# A Nanobody on a Bacterial Integrase SAM-like Domain: A Case Study in Recognition

The target is an integrase SAM-like N-terminal domain-containing protein from Bacteria; domains of this family commonly help recombinases grip DNA. The binder is a nanobody. Every structure and outcome here is a prediction model's view of the interface, not a laboratory result.

Target sequence: MSNEIREQFVRDMQVAGLAAGTQEKYLSSVDLFFKATWLSPEGVTEQDVQTFLIGLRKRDVARETFRGYRFALECLFANTLGRDWALFTKKNCARRPSGVCRRR

Starting binder sequence: QVQLVETGGGLVQAGGSLRLSCAASGSTSNIFIIGWFRQAPGKEREFVATIWVGSGRTYYADSVKGRFTISRDNGKNMVYLQMHSLKPEDTAIYYCAAMAFRDNKGDRFEEYWGQGTQVTVSS

Backbone model:
Amino acid sequence: MSNEIREQFVRDMQVAGLAAGTQEKYLSSVDLFFKATWLSPEGVTEQDVQTFLIGLRKRDVARETFRGYRFALECLFANTLGRDWALFTKKNCARRPSGVCRRR
Amino acid sequence: QVQLVETGGGLVQAGGSLRLSCAASGSTSNIFIIGWFRQAPGKEREFVATIWVGSGRTYYADSVKGRFTISRDNGKNMVYLQMHSLKPEDTAIYYCAAMAFRDNKGDRFEEYWGQGTQVTVSS
């Protein structure tokens, strides 16, 4: 991840009012995503992020760990980078039959 | 443990072609991405190409786009880098690398590297 995008991501999380600990967790999760995949931000597609998240599901990672990556990547790609991906729409969360939508 | 062994390096004239191979052995089932990197003398190691093991999606550095192709043979645990229209600037040690999940319950990744194969492009 380039320094410019990283700095913008930090600023956007601060403007969104995320707690300092949450900002650190999301930044770490995003940094690990790019380290693990060797992708550049401009080259990442919705399918790449989906493939990574499915991989975590198949490895049966803890629920909190999975959600950390999911929300961090959503903050980066949807909020900071402006990607319009169905993967990160609130409608997907709000459509659950149980009424449980999402965690922050 | 994962071992990666590169083959196919050598000396080639500018404009020529070369195919690098990377053989993966050991505990390869947790590998999710494999790539090629290169390092020229006095320069930092740079990204060349990657391929996702599951989806087969590929990515290339701008400097090699259109000239290099990464591919994978699922049945043989082999990854290839086909290089065409080679330039003197492509002269480097080429490394195969793999990223693997460490275990079923963690988000830890392990990075594996081959020893490299020399590619020299003469003008």

Residues are numbered sequentially along each chain. In the starting model, the nanobody lays all three of its CDR loops on a mostly helical face of the target. In CDR1, Phe32 rests against the target's Ala36, and Ile33 against its Thr37 and Trp38. In CDR2, Trp52 covers Thr37, Thr51 and Phe52, while Arg57 and Tyr59 both engage the acidic Asp48. CDR3 reaches across to a patch that includes Leu56, Arg59, Thr65 and Tyr69.

Each candidate below alters the reference, the best design so far. A candidate predicted to bind better becomes the new reference; any other is set aside.

1. The first swap is R108L, in CDR3. Arg108 has no steady contact with the target. Predicted call: R108L enhances binding, and it joins the reference. Leu108 now lies against the target's Leu56 and Tyr69. Elsewhere, the binder's Asp103 gains a salt bridge with Arg59, and Trp52 now touches Asp48. A plausible reason is that a greasy side chain suits these neighbors better than a charged one.

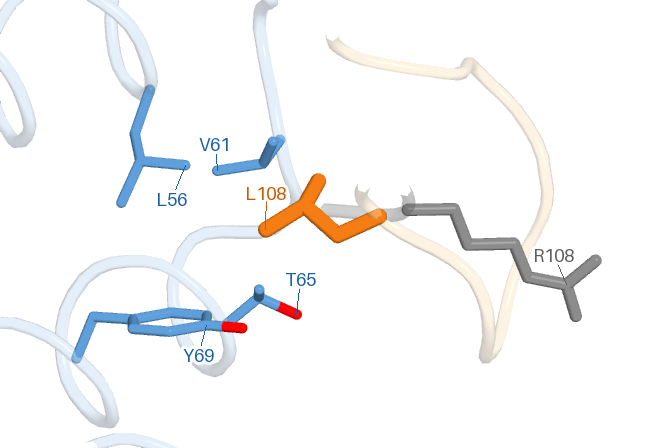
R108L in close-up, with the old side chain gray, the new one orange and the target's Leu56, Val61, Thr65 and Tyr69 blue. Dashes in these pictures mark polar contacts in a single prediction; the text counts only contacts that most of the models share.

2. The next swap is W52H, in CDR2. Trp52 lies over the target's Thr37, Asp48 and Thr51 and hydrogen-bonds to Asp48. If the binder is given W52H, it will likely bind the target worse. His52 bonds to the backbone of Thr37 and touches Leu39, but the Asp48 and Thr51 contacts go, as does the Asp103 salt bridge with Arg59. The smaller, more polar ring probably covers less of the surface.

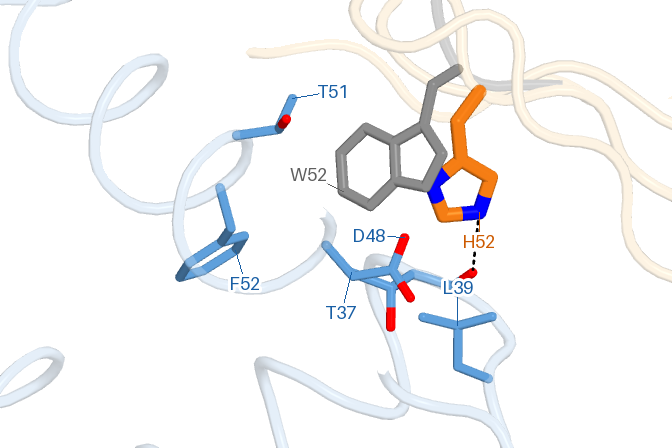
W52H in close-up, with the target's Thr37, Leu39, Asp48, Thr51 and Phe52.

3. In CDR1, the swap is F32G. Phe32 rests against the target's Ala36. When F32G is introduced into the reference, predicted binding is weakened. Gly32 makes no steady contact, and the Asp103 salt bridge with Arg59 is lost too. Glycine has no side chain with which to replace the aromatic ring, which likely explains much of the loss.

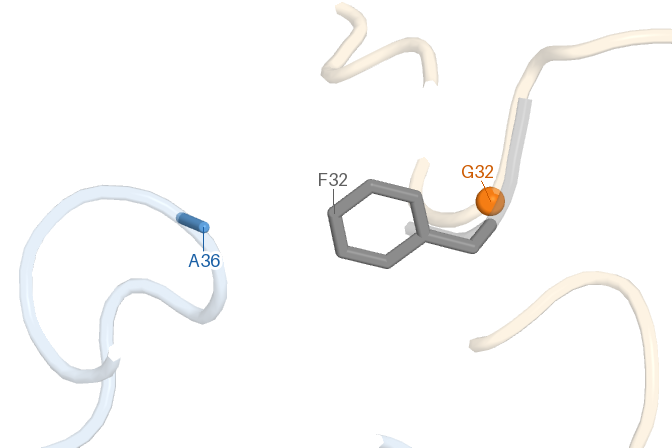
F32G in close-up, with the target's Ala36.

4. Two swaps come together: I33D in CDR1 and R57D in CDR2. Ile33 sits against the target's Thr37 and Trp38; Arg57 touches Thr45 and forms a salt bridge with Asp48. Predicted call: the pair sharply reduces binding. The model settles on no reliable placement, so there are no new contacts to read. Asp57 would set like charge near Asp48, a likely penalty, but this candidate cannot divide the blame.

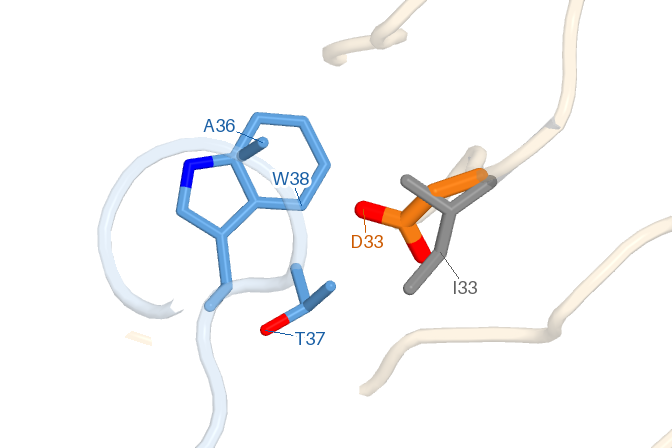
I33D, laid onto the earlier design's pose, with the target's Ala36, Thr37 and Trp38.

5. Here I33D is tried alone, with Arg57 kept. Ile33 has the same contacts as before, with the target's Thr37 and Trp38. If the binder is given I33D, it will likely bind the target far worse. Again no trustworthy pose emerges, so this swap is enough to cause a large predicted loss by itself. A charged group is probably a poor match for the side of Trp38.

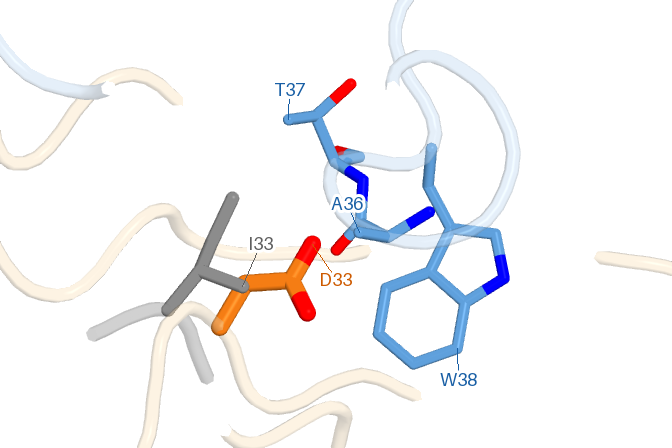
I33D in close-up, with the target's Ala36, Thr37 and Trp38.

6. Two CDR3 swaps follow, A97L and M99F. Ala97 touches the target's Trp38, and Met99 lies against Ala36 and Trp38. When A97L and M99F are introduced into the reference, predicted binding is greatly weakened. The interface is not modelled with any confidence. Both new side chains are bulkier, so crowding is a possible cause, but the two effects cannot be separated.

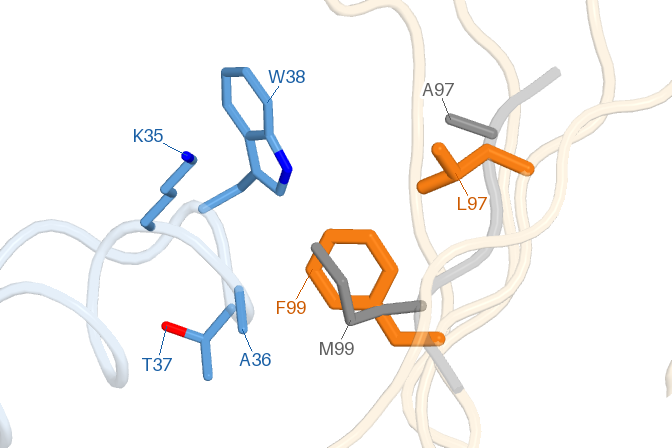
M99F and A97L in close-up, with the target's Lys35, Ala36, Thr37 and Trp38.

7. The swap is Y59G, in CDR2. Tyr59 lies against the target's Leu39 and Asp48 and hydrogen-bonds to Asp48. Predicted call: Y59G reduces binding. Gly59 reaches nothing steadily, and two CDR3 contacts disappear as well: Phe109 with Tyr69, and Glu111 with Trp38. Losing both the ring and its polar group is the likely reason.

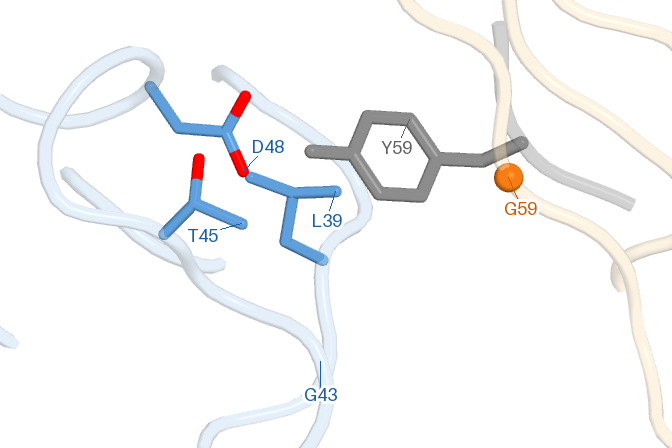
Y59G in close-up, with the target's Leu39, Gly43, Thr45 and Asp48.

8. Position 59 returns with Y59K, joined by F109I in CDR3. Tyr59 has the contacts just described; Phe109 rests against the target's Ala36, Phe52 and Tyr69. If the binder is given both swaps, it will likely bind the target worse. Lys59 does well on paper, with a salt bridge to Asp48, a hydrogen bond to the backbone of Gly43 and contact with Leu39. Ile109 touches Leu32 and Ala36 but no longer Phe52 or Tyr69. The lost aromatic surface at 109 may matter, though the pair leaves this open.

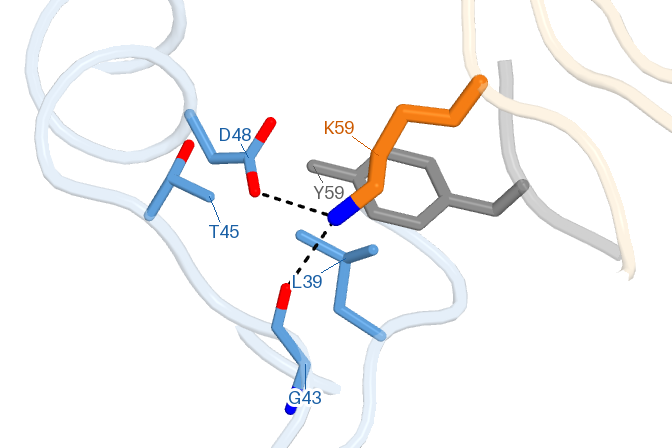
Y59K in close-up, with the target's Leu39, Gly43, Thr45 and Asp48.

9. The swaps are R57F in CDR2 and L108V in CDR3. Arg57 touches the target's Thr45 and pairs with Asp48; Leu108 lies against Leu56 and Tyr69. When R57F and L108V are introduced into the reference, predicted binding is weakened. Phe57 rests on Gln47 without any salt bridge, and Val108 holds no steady contact. An uncharged ring cannot answer Asp48, and the shorter Val108 may fall short; the shares are unknown.

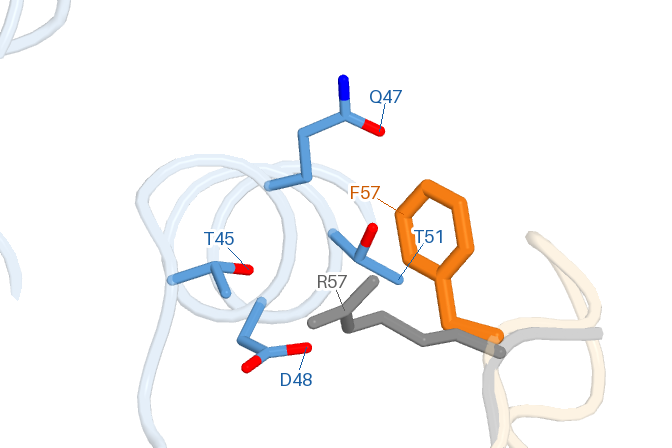
R57F in close-up, with the target's Thr45, Gln47, Asp48 and Thr51.

10. The swaps are N30S in CDR1 and G54D in CDR2. Asn30 makes only slight contact with the target's Arg59, and Gly54 has no steady partner. Predicted call: the pair enhances binding, and both swaps enter the reference. Ser30 touches Arg59 as lightly as Asn30 did, while Asp54 forms a salt bridge with Lys58. Arg57 also gains a hydrogen bond to Gln47. The new charge pairing is the likelier source of the gain, though the swaps were not tested apart.

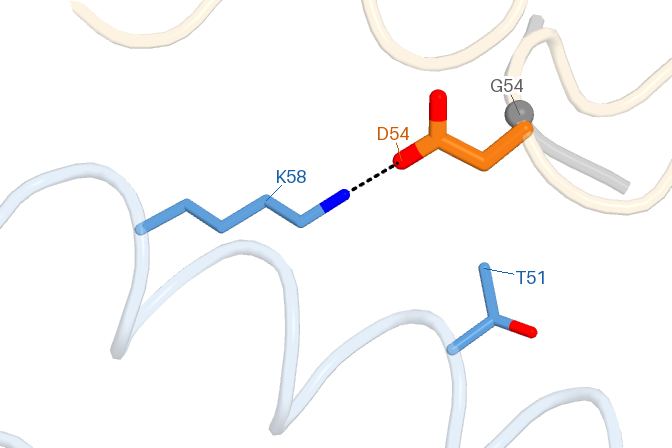
G54D in close-up, with the target's Thr51 and Lys58.

11. At position 33 the swap is now I33F. Ile33 still lies against the target's Thr37 and Trp38. If the binder is given I33F, it will likely bind the target far worse. Phe33 touches Ala36 and Thr37 but not Trp38, and neighboring Phe32 leaves Ala36 for Gly55 and Leu56. The larger ring probably does not fit the space that isoleucine fills.

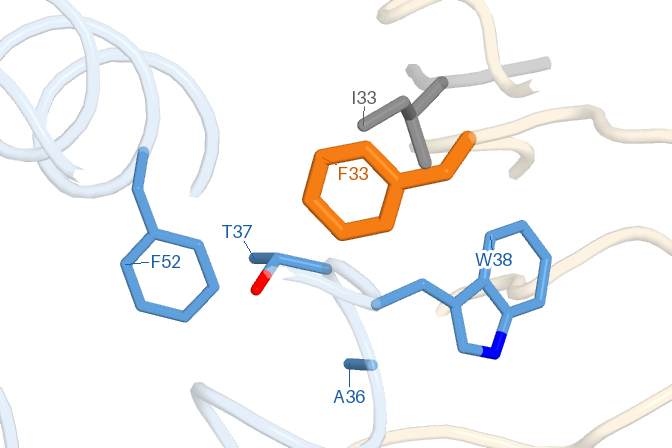
I33F in close-up, with the target's Ala36, Thr37, Trp38 and Phe52.

12. In CDR3, the swap is F101V. Phe101 lies against the target's Gly55, Leu56 and Arg59. When F101V is introduced into the reference, predicted binding is improved, and the swap is kept. Val101 touches only Arg59, yet that arginine gains other partners: a salt bridge from Asp54 and hydrogen bonds from the backbones of Ser29 and Ile31. Its link to Asp103 is lost. The smaller side chain may leave more room around Arg59.

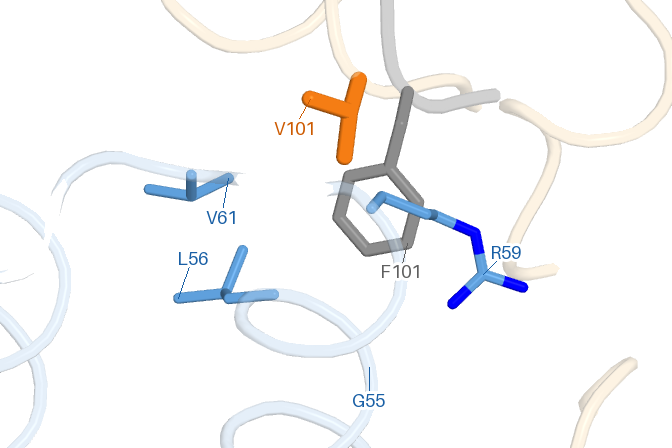
F101V in close-up, with the target's Gly55, Leu56, Arg59 and Val61.

13. The swaps are T50L in CDR2 and M99N in CDR3. Thr50 touches the target's Trp38; Met99 lies against Ala36 and Trp38. Predicted call: the pair enhances binding, and both swaps join the reference. Leu50 now covers Leu39 as well as Trp38, while Asn99 stays on Ala36 and hydrogen-bonds to its backbone. Added greasy contact and a new polar bond both fit the gain, but their shares are unknown.

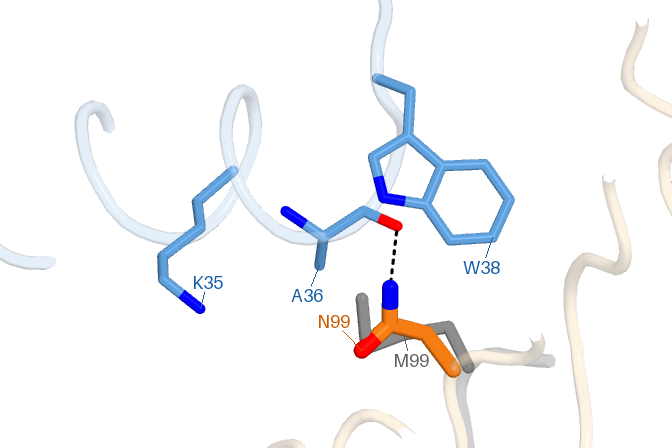
M99N in close-up, with the target's Lys35, Ala36 and Trp38.

14. The swap is S29D, in CDR1. Ser29 meets the target's Arg59 through a backbone hydrogen bond. If the binder is given S29D, it will likely bind the target no differently. Asp29 keeps the same backbone bond, and its side chain adds no recorded contact, which probably explains the flat result.

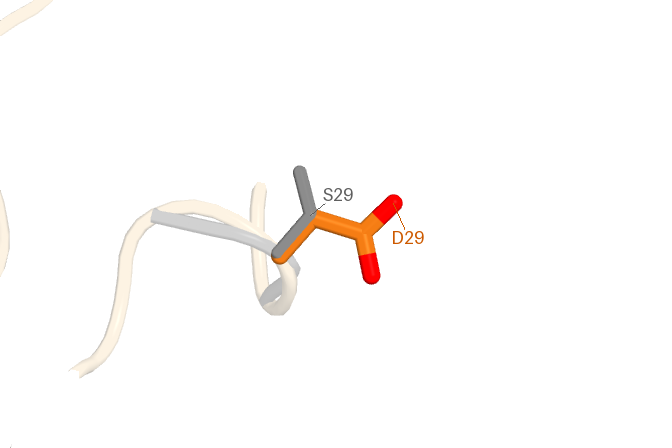
S29D in close-up, with no target residue close enough to be drawn.

15. Two neighboring CDR1 swaps come together, F32L and I33P. Phe32 rests against the target's Ala36 and Phe52, and Ile33 against Thr37 and Trp38. When F32L and I33P are introduced into the reference, predicted binding is weakened. Leu32 touches Phe52, Gly55 and Arg59 but not Ala36; Pro33 keeps Trp38 and loses Thr37. The poorer cover over Ala36 and Thr37 may be to blame, with neither swap singled out.

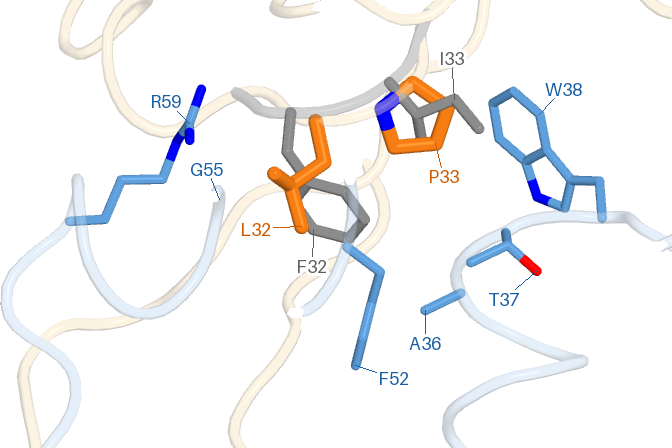
F32L and I33P in close-up, with the target's Ala36, Thr37, Trp38, Phe52, Gly55 and Arg59.

16. The swap is I31V, also in CDR1. Ile31 gives a backbone hydrogen bond to the target's Arg59. Predicted call: I31V does nothing to binding. Val31 makes the same backbone bond, so trimming a side chain that has no recorded contact likely costs little.

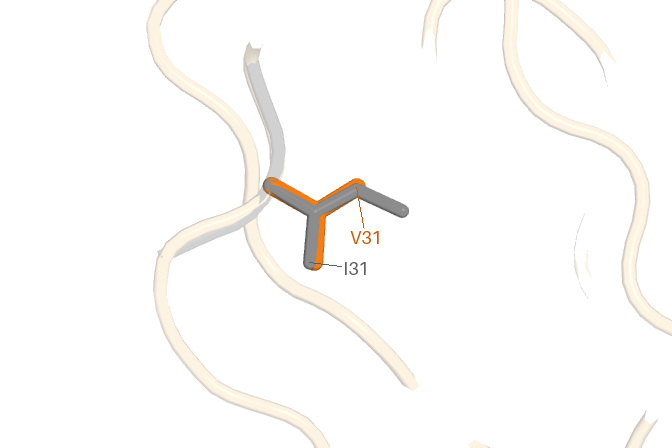
I31V in close-up, with no target residue close enough to be drawn.

17. At position 32 the swap is F32D. Phe32 lies against the target's Ala36 and Phe52. If the binder is given F32D, it will likely bind the target far worse. Asp32 does form a salt bridge with Arg59, but it abandons Ala36 and Phe52, and Leu50 and Trp52 both lose Leu39. The new charge pairing apparently does not repay the lost greasy contact.

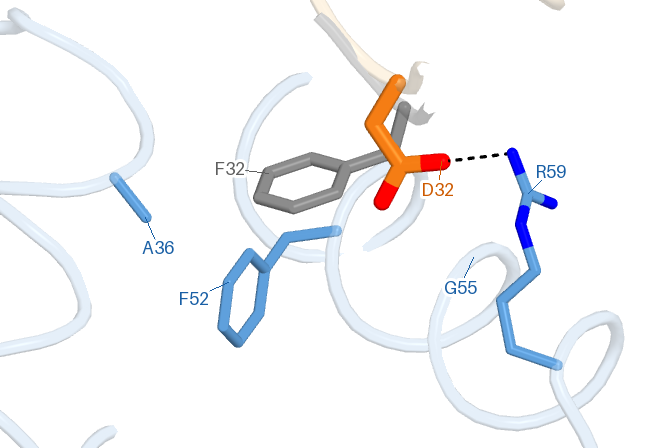
F32D in close-up, with the target's Ala36, Phe52, Gly55 and Arg59.

18. The CDR2 swaps are R57K and Y59R. Arg57 hydrogen-bonds to the target's Gln47 and pairs with Asp48; Tyr59 touches Leu39 and Asp48 and hydrogen-bonds to the latter. When R57K and Y59R are introduced into the reference, predicted binding is left essentially unchanged. Lys57 keeps only contact with Gln47, while Arg59 of the binder takes over the salt bridge with Asp48 and bonds to the backbone of Gly43. One positive charge still answers Asp48, which may be why the trade is even.

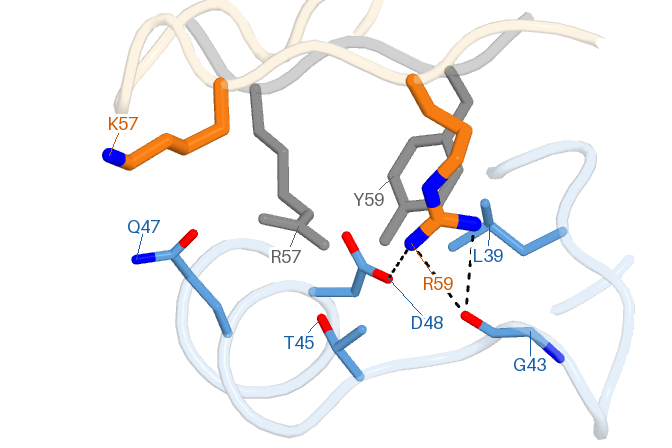
Y59R and R57K in close-up, with the target's Leu39, Gly43, Thr45, Gln47 and Asp48.

The best design overall is therefore the reference formed at candidate 13. It carries R108L, N30S, G54D, F101V, T50L and M99N, and is predicted to bind far better than the starting design.

Final binder sequence: QVQLVETGGGLVQAGGSLRLSCAASGSTSSIFIIGWFRQAPGKEREFVALIWVDSGRTYYADSVKGRFTISRDNGKNMVYLQMHSLKPEDTAIYYCAANAVRDNKGDLFEEYWGQGTQVTVSS

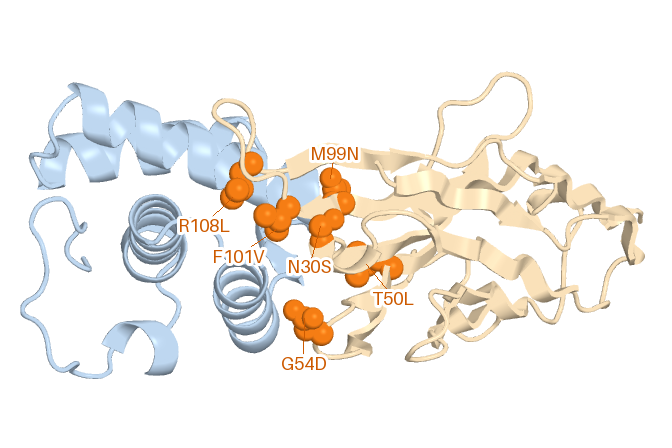
The whole final complex, with the target pale blue, the binder pale orange and the side chains that differ from the start shown as orange spheres.

What does this target want from a binder? The predictions favor a greasy center with charges placed around it. At binder position 33, isoleucine suits the target's Thr37 and Trp38: aspartate and phenylalanine each bring a large predicted loss, and proline fares poorly alongside F32L. Position 32 favors phenylalanine over Ala36 and Phe52; glycine is worse, and aspartate much worse despite its salt bridge. Position 52 favors tryptophan over histidine.

Around Asp48, the predictions favor a positive charge or a hydrogen-bonding side chain from positions 57 and 59. Glycine at 59 is worse, but arginine there is tolerated when 57 is lysine. Near Lys58 and Arg59, an acid at 54 looks helpful, though it was tested only alongside N30S. Positions 29 and 31 meet Arg59 through their backbones, and the one change tried at each made little difference.

In CDR3, leucine at 108 is favored over arginine, and valine at 101 over phenylalanine. Leucine at 50 and asparagine at 99 look good as a pair. What to avoid is a charge against the Trp38 surface, extra bulk at 33 and probably at 97 and 99 together, and the loss of large side chains at 32, 52 and 59.